# An antibody Fv against an organic solvent tolerance-like N-terminal domain

The target was an organic solvent tolerance-like N-terminal domain-containing protein from Sulfurimonas sp.

Target sequence: MLGSAATRYSNRYTVQNIDYTDNEKEEYIANMKAQHGIYKDNIVTLSGNVAYVRDDGLTFKTQKAVYKKKTSSVVSDVGYVAYLNDSIIKGSYIRYNNKKNRIFSKNVRAKIELQER

Starting heavy (HC) and light (LC) chains, each numbered sequentially: VH: DVQLQESGPSLVKPSQTLSLTCSVTGDSVTRRDWSWIRKFPGNRLEYMGYVEYRGSTYYNPSLKSRISITRDTSKNQYYLDLNSVTTEDTATYYCANRAGNYWGQGTLVTVSA VL: DIVLTQSPATLSVTPGNSVSLSCRASQSVEEVMHWYQQKSHESPRLLIKYANVLQSGIPSRFRGRGRGTRFRLSINSVETEDFGMYFCQQSYRPPRTFGGGTKLEIK

Predicted structure:
Amino acid sequence: MLGSAATRYSNRYTVQNIDYTDNEKEEYIANMKAQHGIYKDNIVTLSGNVAYVRDDGLTFKTQKAVYKKKTSSVVSDVGYVAYLNDSIIKGSYIRYNNKKNRIFSKNVRAKIELQER
Amino acid sequence: DVQLQESGPSLVKPSQTLSLTCSVTGDSVTRRDWSWIRKFPGNRLEYMGYVEYRGSTYYNPSLKSRISITRDTSKNQYYLDLNSVTTEDTATYYCANRAGNYWGQGTLVTVSA
Amino acid sequence: DIVLTQSPATLSVTPGNSVSLSCRASQSVEEVMHWYQQKSHESPRLLIKYANVLQSGIPSRFRGRGRGTRFRLSINSVETEDFGMYFCQQSYRPPRTFGGGTKLEIK
Repeated sequence: MLGSAATRYSNRYTVQNIDYTDNEKEEYIANMKAQHGIYKDNIVTLSGNVAYVRDDGLTFKTQKAVYKKKTSSVVSDVGYVAYLNDSIIKGSYIRYNNKKNRIFSKNVRAKIELQER
Repeated sequence: DVQLQESGPSLVKPSQTLSLTCSVTGDSVTRRDWSWIRKFPGNRLEYMGYVEYRGSTYYNPSLKSRISITRDTSKNQYYLDLNSVTTEDTATYYCANRAGNYWGQGTLVTVSA
Repeated sequence: DIVLTQSPATLSVTPGNSVSLSCRASQSVEEVMHWYQQKSHESPRLLIKYANVLQSGIPSRFRGRGRGTRFRLSINSVETEDFGMYFCQQSYRPPRTFGGGTKLEIK
């Protein structure tokens, strides 16, 4: 995990200007950026222009994302936008459970690009 | 890890079909969407079309029925066929994934009598 | 077709100075604007997607902003490796279109 500053406290670890690239997975190379990160009690909280990018074109943007290691889940409750294959999906809440490979979201609005023949 | 390489003729005569191959390594051609883009003299770029991972295609209307993009999964390649070329089709041709983060090196194709 | 107009056509800058490149769309593309760099005899390099999402491996001196019809690419403290062509590209409405480019050159 790369950042411009990191601080260790007795019960937490903070990082500024996160830029993390995961290129060890065989399916995709992914990049995560955020202005701030906090790690405490197996919970990672990212905030400030959070962006997740996969090399297949998936792009996910939010202002806050929380990863809970115990449940292998990622949540954003402050709104998000996702882009893939020229489609746009927006919502006010999203949760992804990595173990079950399931997505739940609220107030979903979508623009699906229809292709001309 | 994903790498793209264009191959094909550098010279094609007017009225013929321009045929190019993009060889893909580091991933299966069936796992991503793949594009052809060309750059004309004078630095004008044109998005020609793409084939989706499921096999569906999109073609720029400016190319009408002249363009075909196909795949060969056993060779891990995808192809561009452009029919009835004219000198106006002279360009550097690039293969790229649809997301735009992997590109071949480009190949110059000249259409000349 | 959505027409993308880039300005200026050429921008001369001394390394170390900052610049801003403009891209204007003929109709709204929301945030679906991308930026590429292309140096002589190289393939395009994706810098920014969706107006402001910096791509992996791209230096943080590059920054994108904009929404609707007006977009900018900023480069803080230009380095000698930054000279070349810059193109904007929209994928909001087919066909996907590119701008005419801005040449960034040494002053």

All structures and binding effects here, however plausible, were predicted rather than measured.

## The CDR-H1 and CDR-L1 loops

The first trial, HC D33N, left the antibody far less likely to bind, by the model. HC Asp33 in CDR-H1 had only grazed target Asn85, yet with asparagine no reliable pose emerged. The two side chains are nearly the same size, so the lost charge may have mattered, perhaps for holding the antibody's loops in shape.

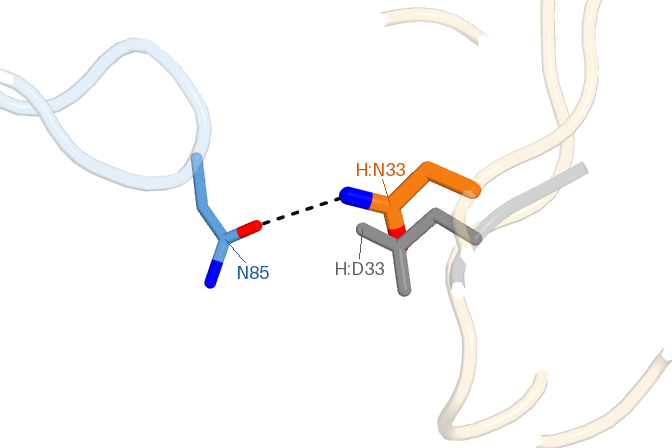
HC D33N beside target Asn85, with the old side chain gray, the new one orange and the target blue. Only one of the repeated predictions is pictured each time, with dashes for its possible hydrogen bonds; the text counts only contacts that most of the models share.

LC V29I, in CDR-L1, raised the predicted likelihood of binding and became the parent sequence. Neither valine nor isoleucine made a lasting contact with the target, so the interface offered no explanation. The extra methyl group may have filled space within the loop.

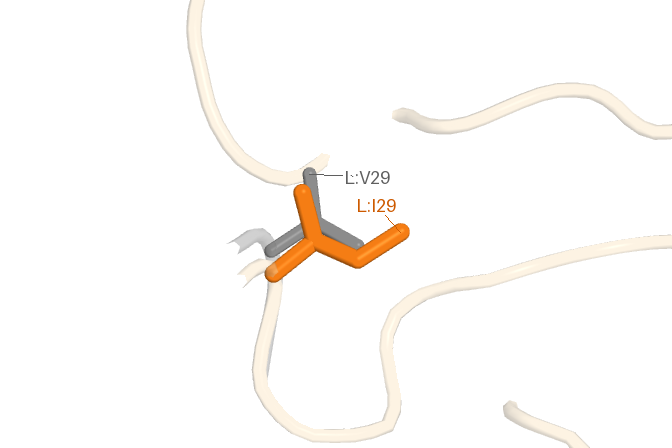
LC V29I, with no target residue near enough to draw.

HC D33N was tried again on this new parent, and the model again judged binding far less likely. The faint contact with target Asn85 once more gave way to a complex that could not be placed with confidence, and HC Asp33 was kept.

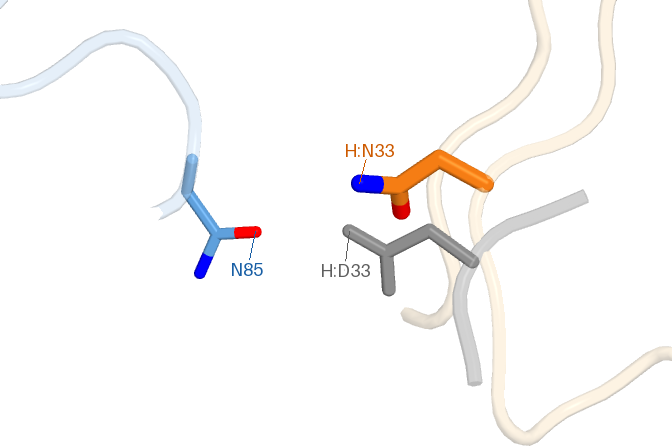
HC D33N on the new parent, with target Asn85.

With LC V32L, the modelled chance of binding fell. This CDR-L1 valine had brushed target Tyr83 and Ile88, whereas leucine lay against target Val53 and Asp55 in a displaced pose. The HC picked up contacts with target Glu26, Glu27 and Asp56, but these did not compensate.

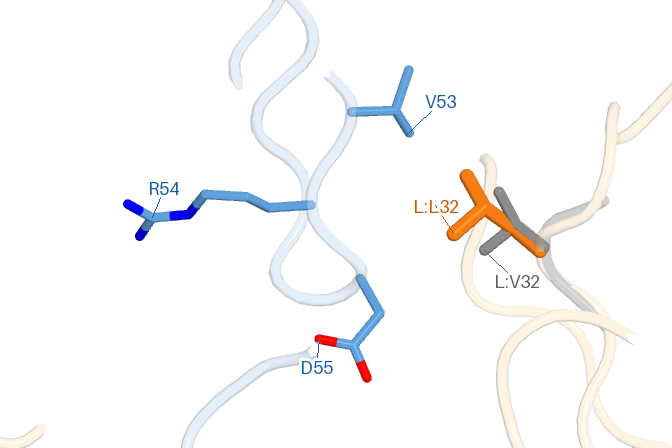
LC V32L with target Val53, Arg54 and Asp55, the old binder overlaid on the new pose.

LC V32F made binding much less likely in the model. The antibody moved again, putting the ring on target Ile29, Asn31, Val53 and Asp55, and salt bridges formed from HC Arg98 to target Asp55 and from LC Glu30 to target Lys33. The penalty grew with side-chain size, suggesting that the original pose had little room beyond a valine here.

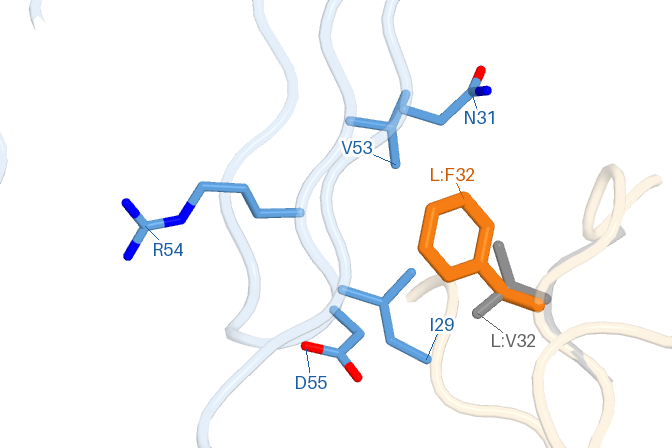
LC V32F with target Ile29, Asn31, Val53, Arg54 and Asp55, the old binder overlaid on the new pose.

## CDR-L3, CDR-L2 and the target's strands

The model found LC P94Y about as likely to bind as the parent sequence. In the parent, this CDR-L3 proline had no consistent partner. Tyrosine hydrogen-bonded to target Asp86 and packed against it, Glu113 and Gln115, while HC Asn101 gained a hydrogen bond to the target's Asp55 backbone. Losing proline's rigidity may have offset these additions, and the mutation was not kept.

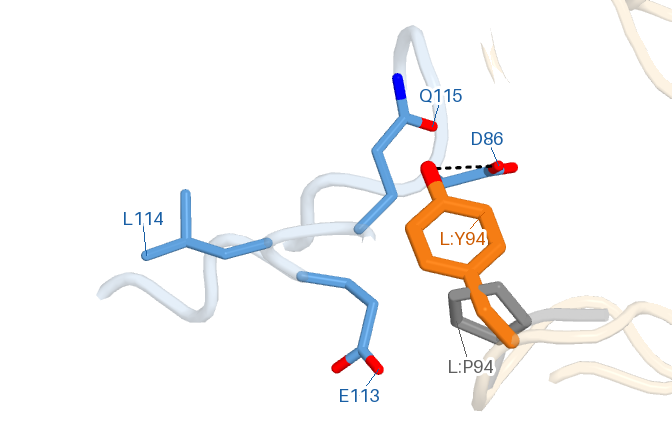
LC P94Y with target Asp86, Glu113, Leu114 and Gln115.

LC Y50W sharply reduced the predicted likelihood of binding. LC Tyr50 in CDR-L2 had rested on target Thr59 and Tyr83, its backbone hydrogen-bonded to target Lys61. Tryptophan sat instead on target Ile29, Asn31 and Val53 through Asp55, in a shifted pose where HC Arg32 paired with target Glu27. The larger ring probably did not fit the tyrosine's site.

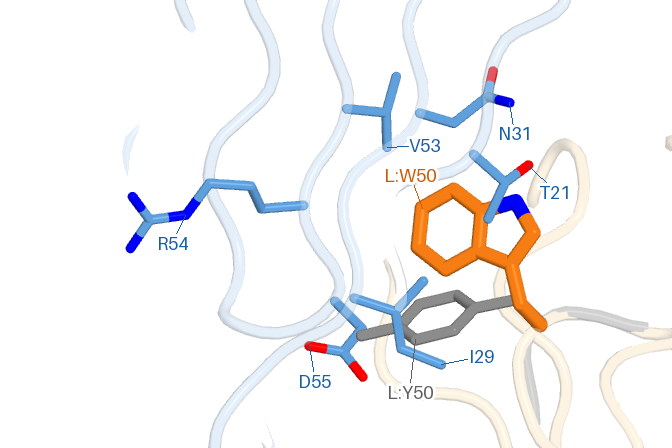
LC Y50W with target Thr21, Ile29, Asn31, Val53, Arg54 and Asp55, the old binder overlaid on the new pose.

After LC S56Y, binding was neither more nor less likely, by the model. The CDR-L2 serine had skimmed target Thr21 and Asn31, and tyrosine packed against Thr21 as the pose moved. The position seemed to tolerate bulk without profiting from it, so serine stayed.

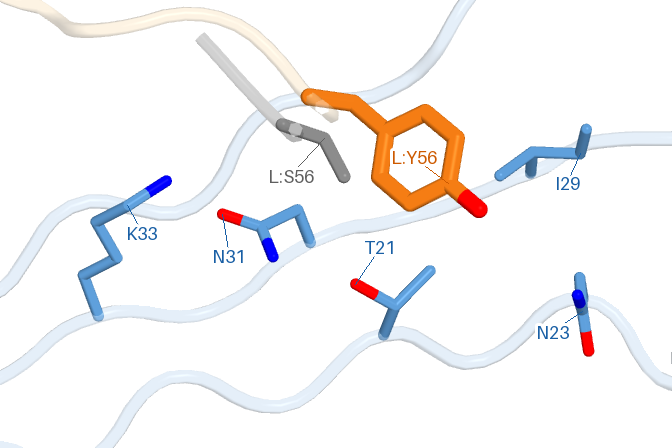
LC S56Y with target Thr21, Asn23, Ile29, Asn31 and Lys33.

LC V53S was predicted to be less likely to bind. The CDR-L2 valine had packed against target Ala51 and Lys61, but serine made only glancing contact with target Val53, Thr59 and Lys61, and the pose changed. A small polar group was presumably a poor partner for alanine's methyl and lysine's aliphatic stem.

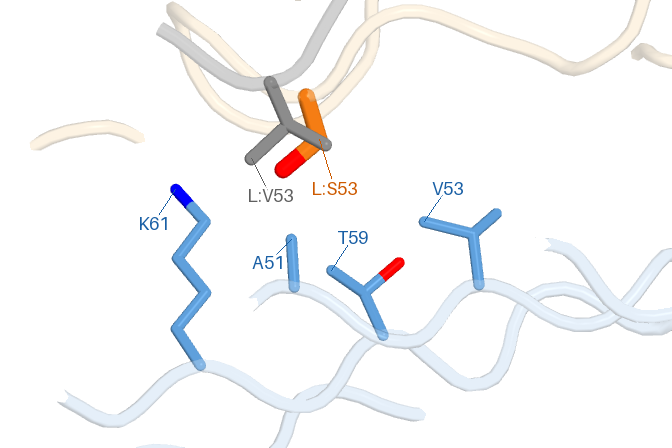
LC V53S with target Ala51, Val53, Thr59 and Lys61.

## Around the target's loops and Lys61

HC Y58R, in CDR-H2, lowered the computed odds of binding. The tyrosine had lain against target Gln115, and arginine found no steady partner despite the acidic residues in that stretch of the target. A flat ring apparently served better here than a flexible positive charge.

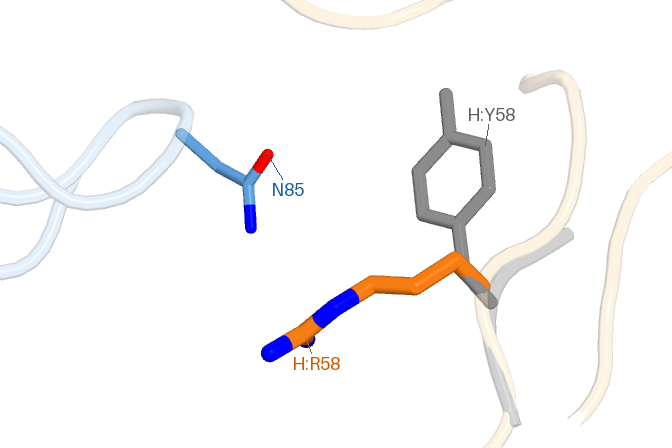
HC Y58R with target Asn85, the old binder overlaid on the new pose.

By the model, LC S91K also made binding less likely. Like the CDR-L3 serine it replaced, lysine scarcely reached target Asp86. It formed no salt bridge, and the pose shifted. A long, charged side chain left unpaired may have been hard to accommodate.

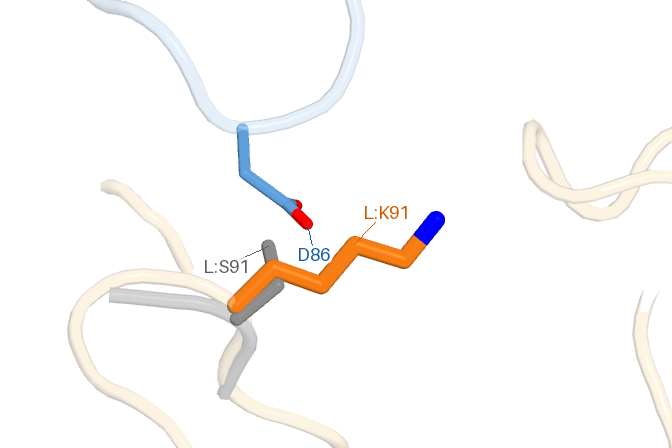
LC S91K with target Asp86.

LC Y50I left the predicted likelihood of binding essentially unchanged and was not adopted. The tyrosine's contacts with target Thr59, Lys61 and Tyr83 were lost, and isoleucine met target Ile29 and Asp55 in a shifted pose. HC Arg32 bridged to target Glu27, while HC Arg54 came near the like-charged target Arg102. Tyrosine was therefore replaceable. Since tryptophan had moved to much the same patch and fared far worse, its bulk seemed a likelier problem than the move alone.

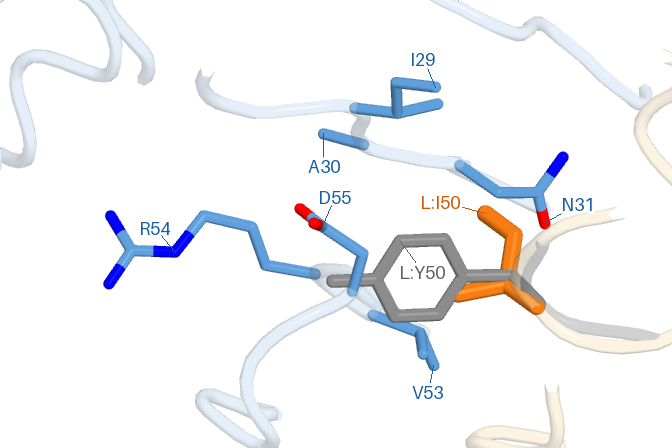
LC Y50I with target Ile29, Ala30, Asn31, Val53, Arg54 and Asp55, the old binder overlaid on the new pose.

LC R96K made no real difference to the modelled chance of binding. Lysine preserved this CDR-L3 position's salt bridge with target Asp86, although the pose adjusted and LC Pro94 came to lie on target Glu113. Positive charge appeared to count for more than the group carrying it. The parent retained arginine.

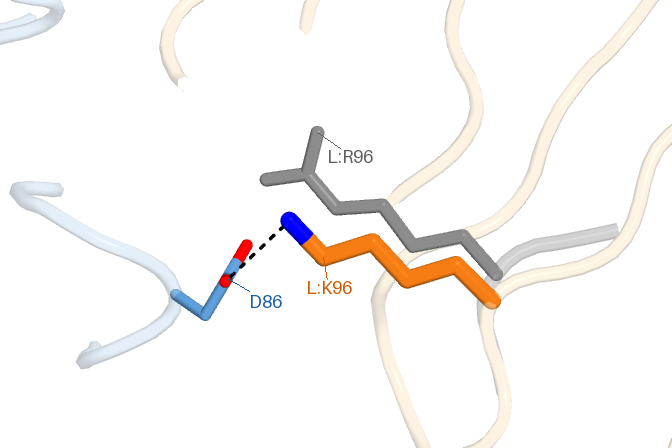
LC R96K with target Asp86.

HC A99Y, in CDR-H3, was about as likely to bind as the parent, according to the model. Alanine had lightly touched target Asp55, Asp56 and Gly57. Tyrosine settled on Gly57, and in the altered pose HC Arg31 hydrogen-bonded to the target's Glu27 backbone. Glycine leaves room for a ring, but covering it brought no net gain, and alanine remained.

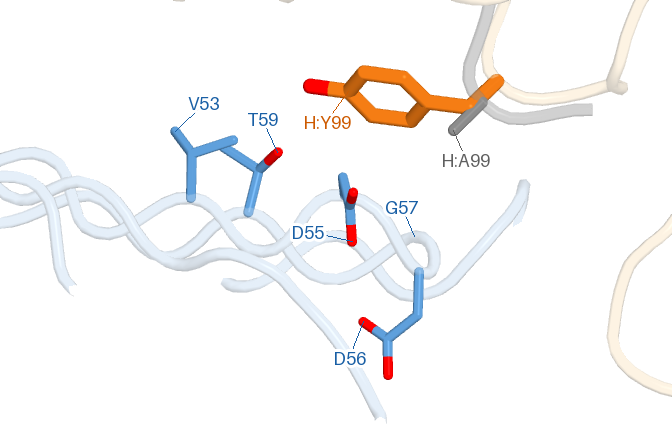
HC A99Y with target Val53, Asp55, Asp56, Gly57 and Thr59.

With LC E31R, the model considered binding less likely. The CDR-L1 glutamate had formed a salt bridge with target Lys61, and had both hydrogen-bonded to and packed against target Tyr83. Arginine instead engaged target Asp19 and Asn31 in a different pose, which also brought LC Arg67 close to target Lys33. Reversing the charge probably turned Lys61 from a partner into a source of repulsion.

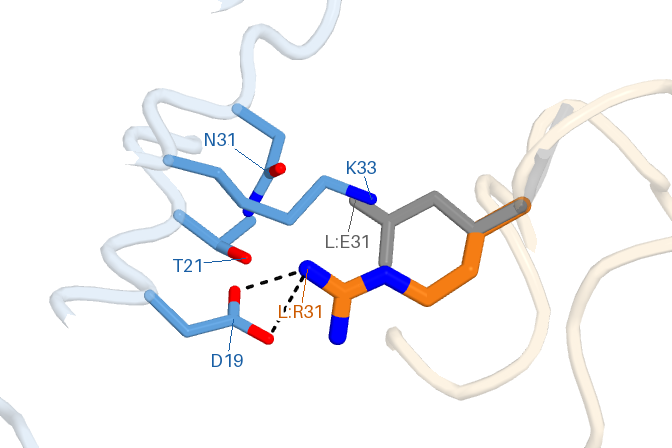
LC E31R with target Asp19, Thr21, Asn31 and Lys33, the old binder overlaid on the new pose.

## The target's C-terminal stretch

HC E52K made the antibody more likely to bind, by the model, and was carried into the parent sequence. The CDR-H2 glutamate had made no stable contact, whereas lysine formed a salt bridge with target Glu113 as the pose shifted. The mutation likely helped both by adding that pair and by removing an acid from near an acidic loop.

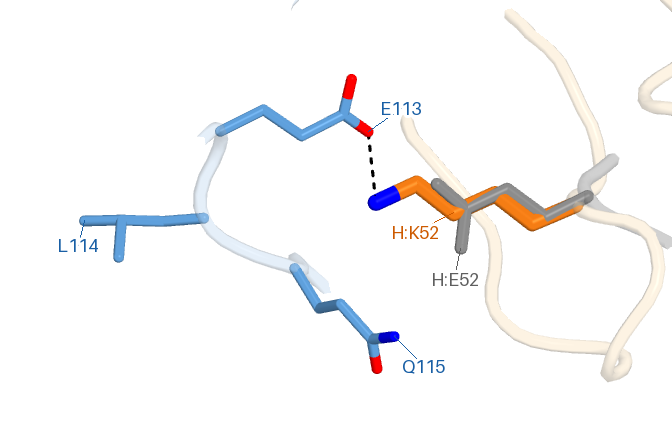
HC E52K with target Glu113, Leu114 and Gln115.

LC R93D increased the predicted likelihood of binding further and was kept. The CDR-L3 arginine had lacked a regular partner, but aspartate paired with target Lys111, suggesting that negative charge better suited this spot. Elsewhere, LC Glu31 packed against target Lys61, and the backbone of LC Leu54 hydrogen-bonded to target Lys33.

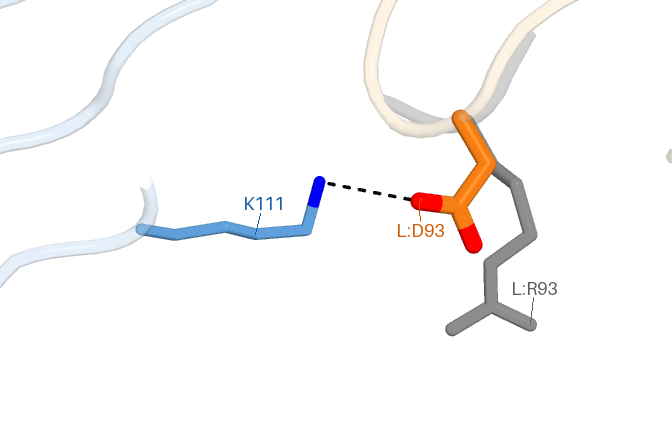
LC R93D with target Lys111.

## What the target wants from a binder

The best design combined LC V29I, HC E52K and LC R93D. By the model, it was far more likely to bind than the starting antibody, and its interface was predicted with confidence.

Final sequences: VH: DVQLQESGPSLVKPSQTLSLTCSVTGDSVTRRDWSWIRKFPGNRLEYMGYVKYRGSTYYNPSLKSRISITRDTSKNQYYLDLNSVTTEDTATYYCANRAGNYWGQGTLVTVSA VL: DIVLTQSPATLSVTPGNSVSLSCRASQSIEEVMHWYQQKSHESPRLLIKYANVLQSGIPSRFRGRGRGTRFRLSINSVETEDFGMYFCQQSYDPPRTFGGGTKLEIK

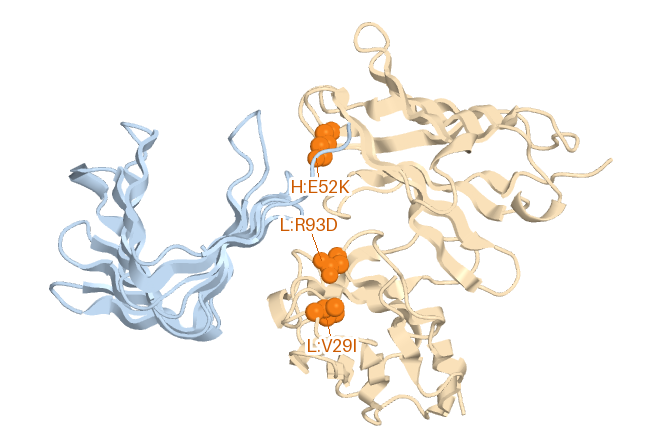
The whole final complex, with the target pale blue, the binder pale orange and the side chains that differ from the start as orange spheres.

The predictions favored charges matched to each part of the target. Its acidic loops took basic partners: HC Arg32 at Asp55, LC Arg96 (or lysine) at Asp86, HC Lys52 at Glu113, and HC Arg98 at both Asp86 and Glu113. HC Asn97, Asn101 and Tyr102 further surrounded target Asp55, though they were never varied. The lysines on the target's strands took acids: LC Glu31 at Lys61, LC Glu30 at Lys90 and LC Asp93 at Lys111.

For packing, the model favored a compact hydrophobe at LC 53 against target Ala51 and Lys61, and tyrosine over arginine at HC 58 beside the C-terminal loop. LC Tyr50 covered target Thr59 and Tyr83, although isoleucine did about as well in another pose, and the unvaried LC Tyr92 covered target Ile88 and Lys111. Residues with little or no contact mattered too, with aspartate preferred at HC 33 and isoleucine at LC 29.

The predictions argued against enlarging LC Val32, placing tryptophan at LC 50 or serine at LC 53, neutralizing HC Asp33, and adding positive charge at LC 31 or LC 91. Extra aromatic contact alone earned nothing, and the clearest gains at the interface came where an unpaired charge was reversed to complement a nearby target residue.